The starting design is an 88-residue minibinder that rests its first and third helices against a largely helical, hydrophobic surface of squalene synthase HpnD from Acidobacteriota. All structures here, and the effects of all sequence changes, come from computational prediction rather than measurement.

Target sequence: MSLRQPSQRFTNASITNFYYSFVFLPREKREAIEAVYSFARRSDDVADSNLPAEVARQQLELCWKDLDRCYRVGALPGHDFSPELAALARAVHRFQIPREHFEELLRGIEMDLSPQRYRTFEELKLYCYRVASTIGLISIEIFGYKNLLTRKYAANLGMALQLVNILRDLQSDARRERIYLPEEDLERFEVPPRSFLEGKPRGRFIELMEFEVERARSYFALARHTLPLEDRHSMVIAEIMGAVYWRILTRIKDRNYNVFGERVRLSRLLKLWIALSVFCGRSGYQP

Starting binder sequence: SKKEEQEYKLFKLGDYILGFNFIKELVEEYKKIASEKDAKKLEKQLKKLEKQLNKLKKAKANAKDSDMALFSKLAFEVFDTLFKVENQ

Along binder helix 1, Y8 meets target H233, K12 and D15 lie against target F279, and L18 and F22 cover target V23. Farther along, L26 touches target L272 and E29 forms a salt bridge with target R268. Helix 3 lays F76, F79, L82 and F83 along the target stretch from L269 to R282. Each variant is compared with its parent, the best design up to that point.

The first replacement is L to F at position 26, where the helix 1 leucine touches target L272. The modelled interface improves greatly, and the variant becomes the parent. F26 reaches target R268 and L269 as well as L272, while binder F22 and I23 gain contacts and F76 loses one with target L276. The larger ring probably fills space that leucine leaves open.

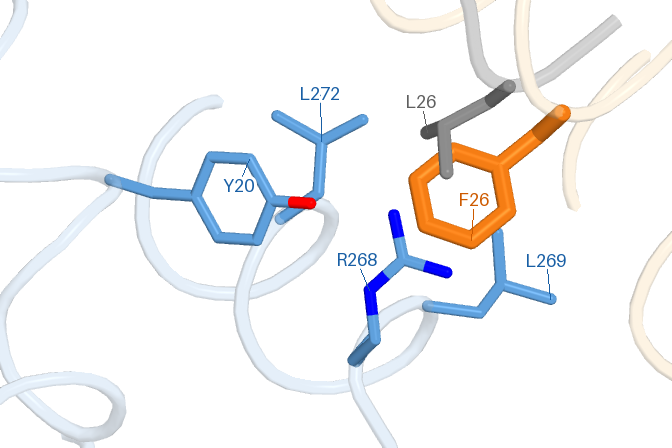
L to F at position 26 near target Y20, R268, L269 and L272, with the old side chain gray, the new one orange and target residues blue. These views use one predicted model apiece and draw its polar contacts as dashes; only those that persist from model to model count as bonds in the text.

On helix 3, the next variant changes L to Y at position 82, a leucine that rests on target L269. It scores far below the parent and is dropped. The prediction cannot place this binder reliably, so there are no new contacts to interpret. One possibility is that the long, polar-tipped ring does not fit here.

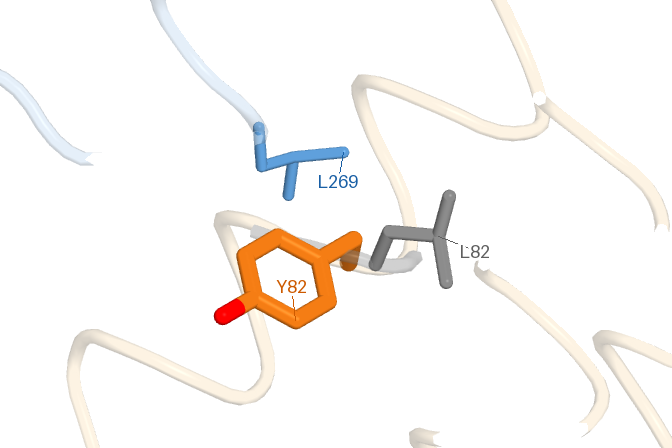
L to Y at position 82 beside target L269, with the variant laid onto the parent's pose.

D to G at position 15 removes a helix 1 carboxylate lying against target F24 and F279. This is predicted to boost binding and is carried forward. Glycine only grazes the two rings, but binder F11 now meets target V236 and F279, and Y16 also reaches F279, although K12 loses its hydrogen bond to that residue's backbone. Removing a charge from an aromatic patch may spare the cost of stripping away its water, and the smaller residue may let the helix settle closer.

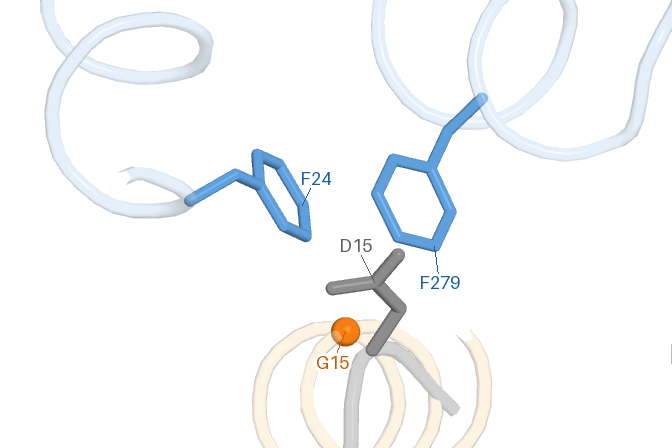
D to G at position 15, facing target F24 and F279.

Binder F79 lies among target L269, L272, W273 and L276. With F to M at position 79, the variant scores about level with the parent, which keeps its phenylalanine. Methionine touches the same residues, suggesting that a flexible hydrophobic chain can stand in for the ring.

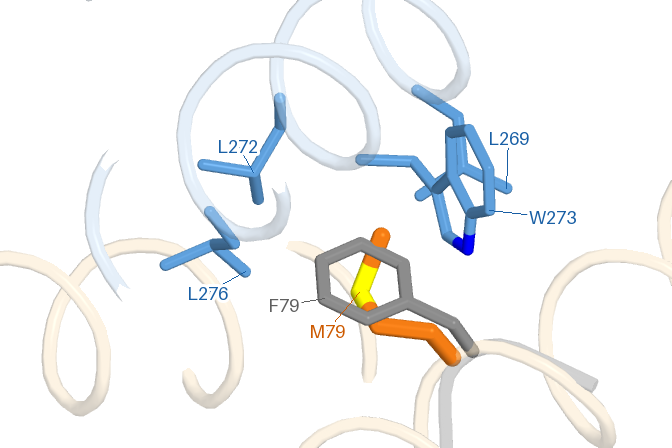
F to M at position 79 among target L269, L272, W273 and L276.

Two helix 1 replacements come together, L to A at position 18 and F to L at position 22. In the parent, L18 contacts target V23 and F24, and F22 contacts target Y19, Y20, V23 and L272. The pair scores above the parent, and both are kept. A18 just brushes V23, L22 retains the ring's partners except Y19, and binder K12 recovers its hydrogen bond. Less bulk may help the helix seat itself, though neither replacement can be credited alone.

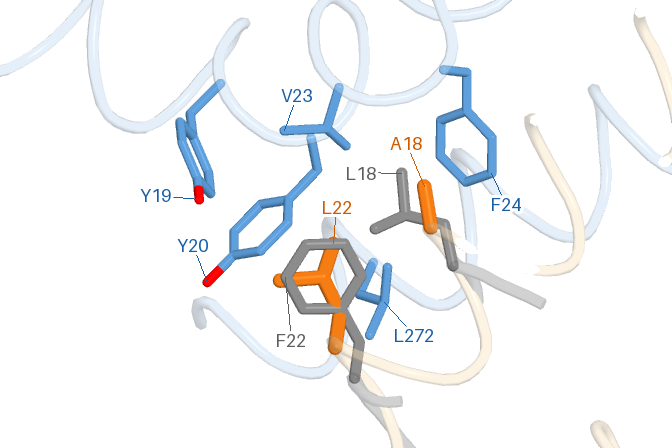
L to A at position 18 and F to L at position 22, with target Y19, Y20, V23, F24 and L272.

A to V at position 18 then enlarges the alanine that skims target V23. Predicted binding is essentially unchanged, so alanine stays. Valine makes fuller contact with V23 while binder L22 loses it, so one contact may simply substitute for another.

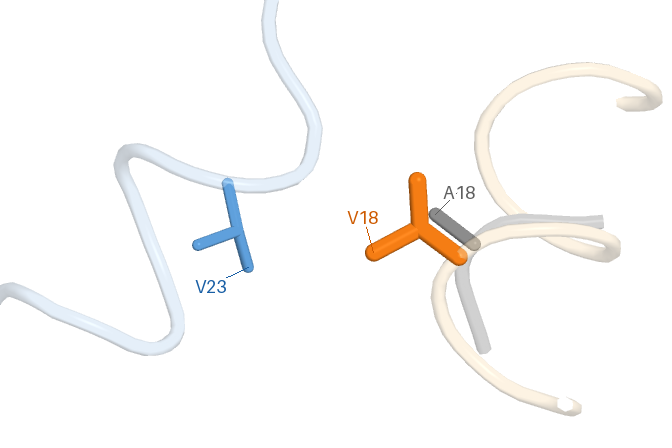
A to V at position 18 next to target V23.

Near the start of helix 1, Y8 lies against target H233 and hydrogen bonds to it. Changing Y to E at position 8 leaves the modelled interface about as good as before, and the parent stands. Glutamate keeps both kinds of contact with the histidine, which suggests that they do not require a ring.

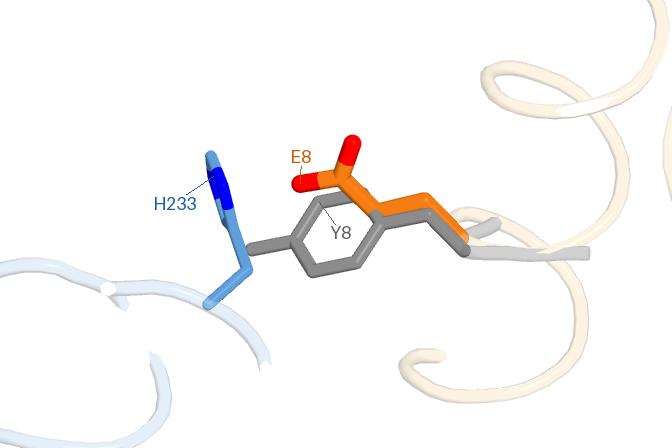
Y to E at position 8 beside target H233.

L to A at position 82 shortens the helix 3 leucine on target L269. The variant scores much like the parent and is not adopted. Alanine still touches L269. Taken with the tyrosine result, this implies that the position needs little bulk and may have limited room for more.

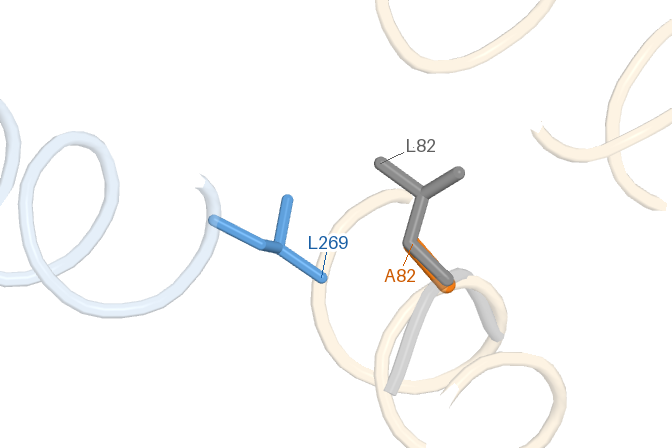
L to A at position 82 against target L269.

Y to Q at position 8 puts a neutral amide in place of the tyrosine bonded to target H233. There is no appreciable effect on predicted binding, and tyrosine remains. Glutamine touches the histidine without the hydrogen bond, so that bond seems to contribute little.

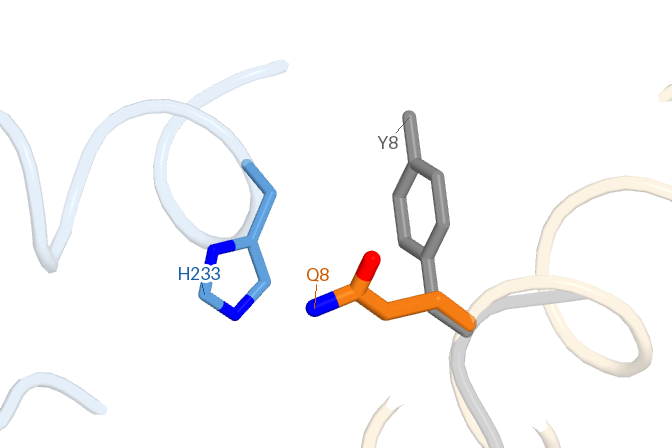
Y to Q at position 8 with target H233.

The next replacement is G to L at position 15, where glycine makes only faint contact with target F24 and F279. The modelled interface deteriorates, and glycine is retained. Leucine does press against both rings, but binder F11 loses target P26 and F279, and K12 no longer packs against F279. Since both aspartate and leucine fare worse than glycine, size is a likelier explanation than charge alone: a side chain here may hold its neighbours away from the target.

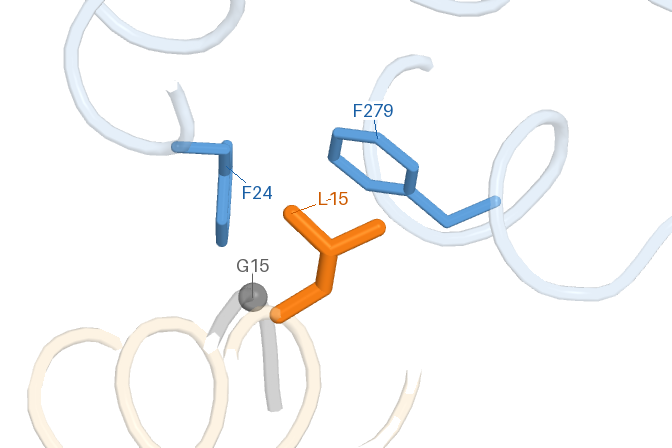
G to L at position 15, facing target F24 and F279.

One helical turn along, G to W at position 19 replaces a glycine that scarcely reaches target F24. This is predicted to diminish binding, and the parent is kept. Tryptophan contacts target F24, L272, A275, L276 and F279, while binder F11 loses target P26 and L22 loses target V23. The bulky ring may disturb the seating of helix 1, so added contacts need not mean a better fit.

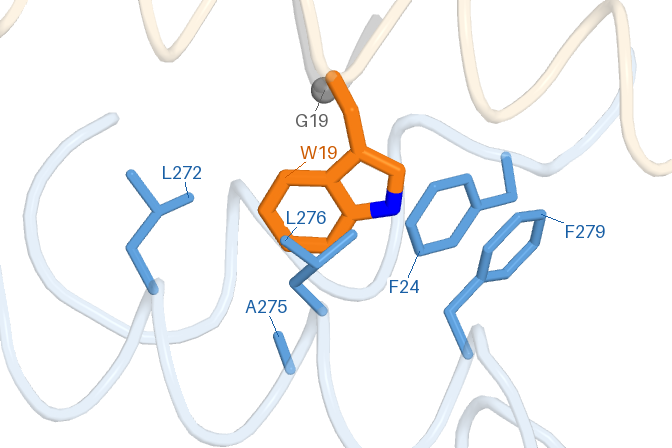
G to W at position 19 amid target F24, L272, A275, L276 and F279.

Y to F at position 8 removes just the hydroxyl from the ring on target H233. The variant scores on a par with the parent and is set aside. Phenylalanine keeps the packing and gives up the hydrogen bond, with no changes elsewhere, again suggesting that the bond is dispensable.

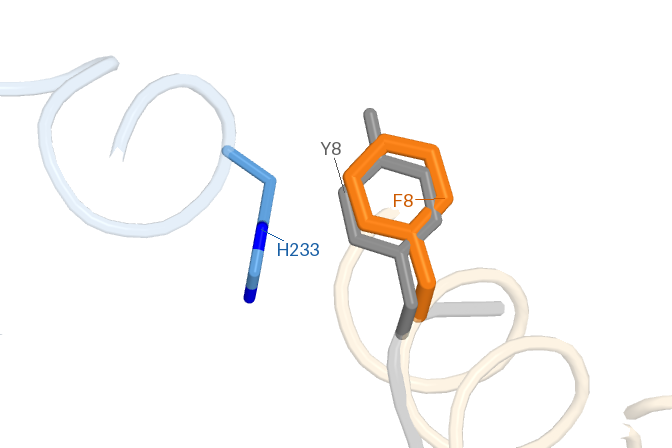
Y to F at position 8 next to target H233.

With Y to H at position 8, a smaller polar ring takes the tyrosine's place against target H233. Predicted binding holds steady, and the parent is unchanged. The two histidines touch without a hydrogen bond; this site appears indifferent to quite varied chemistry.

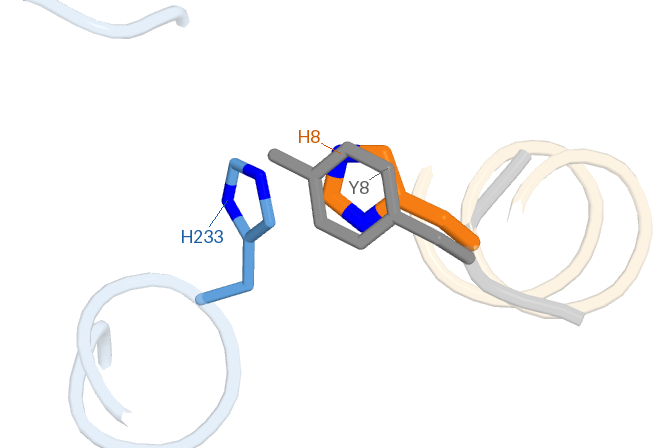
Y to H at position 8 alongside target H233.

Binder L22 contacts target Y20, V23 and L272. Replacing L with M at position 22 makes little difference to the quality of the modelled interface, so leucine stays. Methionine keeps Y20 and L272 but loses V23, and those remaining hydrophobic contacts are apparently enough.

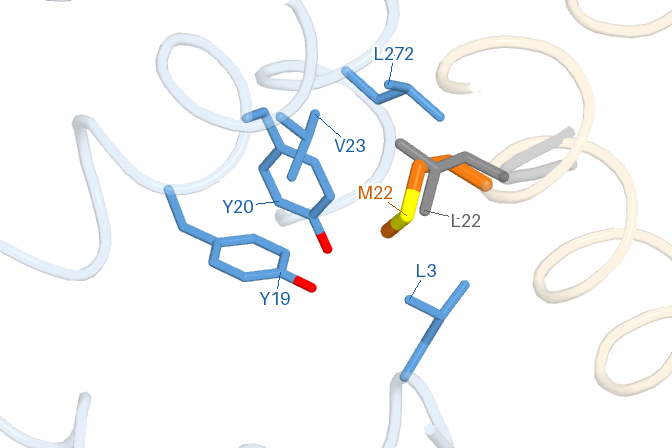
L to M at position 22, with target L3, Y19, Y20, V23 and L272.

F to W at position 83 enlarges a helix 3 ring that meets target L269, L270 and W273. The variant scores about the same as the parent and is not carried forward. Tryptophan holds L269 and L270 but loses W273, so its extra surface seems to bring no net benefit.

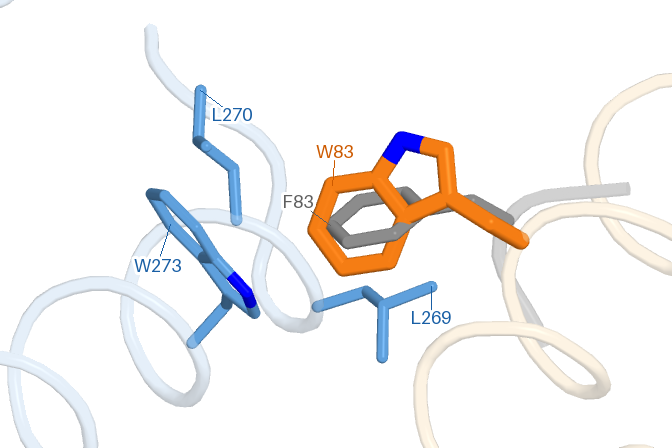
F to W at position 83 near target L269, L270 and W273.

Another variant combines K to M at position 12 with F to M at position 79. K12 lies on target F279 and hydrogen bonds to its backbone, while F79 contacts target L269, L272, W273 and L276. Predicted binding is roughly unaltered, and neither replacement is kept. Both methionines preserve the packing, although M12 cannot supply the lysine's hydrogen bond. As methionine at 79 is also neutral in an earlier parent, that bond is probably not essential.

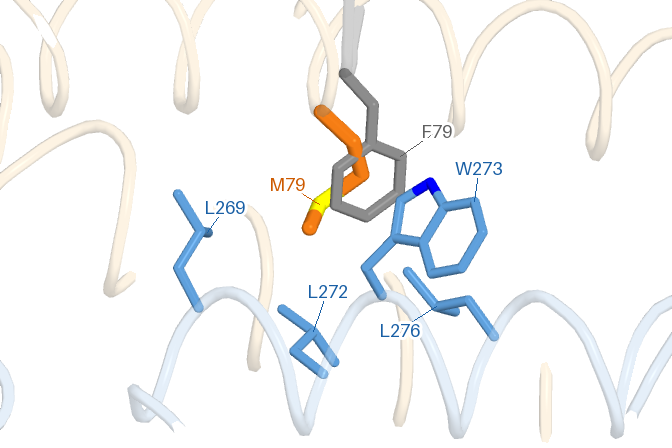
F to M at position 79, one of the paired replacements, with target L269, L272, W273 and L276.

The best design overall carries D to G at position 15, L to A at position 18, F to L at position 22 and L to F at position 26. It scores far above the starting design, and its interface is predicted with confidence.

Final binder sequence: SKKEEQEYKLFKLGGYIAGFNLIKEFVEEYKKIASEKDAKKLEKQLKKLEKQLNKLKKAKANAKDSDMALFSKLAFEVFDTLFKVENQ

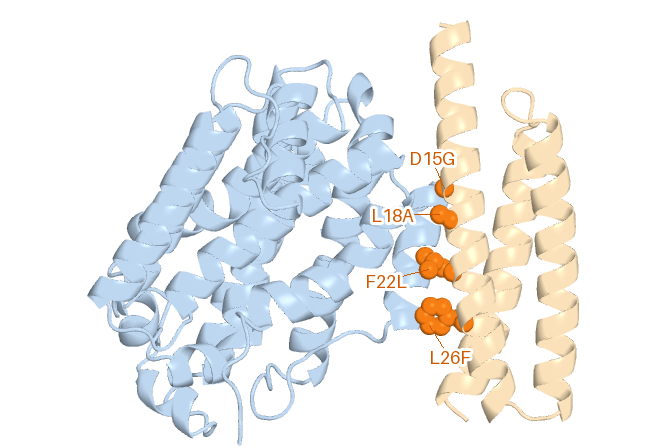
The final complex, with the target pale blue, the binder pale orange and the side chains that differ from the start as orange spheres.

Against this target, the predictions favor a hydrophobic face with bulk in particular places. On binder helix 1, the clearest preference is for phenylalanine over leucine at 26, against target Y20, R268, L269 and L272. Glycines at 15 and 19 are favored opposite target F24, while binder F11, K12 and Y16 gather around target F279. A small residue at 18, alanine or valine, goes well with leucine at 22, and methionine also serves at 22. Position 8 accepts every aromatic, polar or acidic residue tried.

On helix 3, F76, F79 and F83 cover the target surface around L269 and W273, with methionine tolerated at 79, tryptophan at 83 and either leucine or alanine at 82. The predictions argue against tyrosine at 82, aspartate or leucine at 15 and tryptophan at 19, all places where the binder appears to have little room to spare.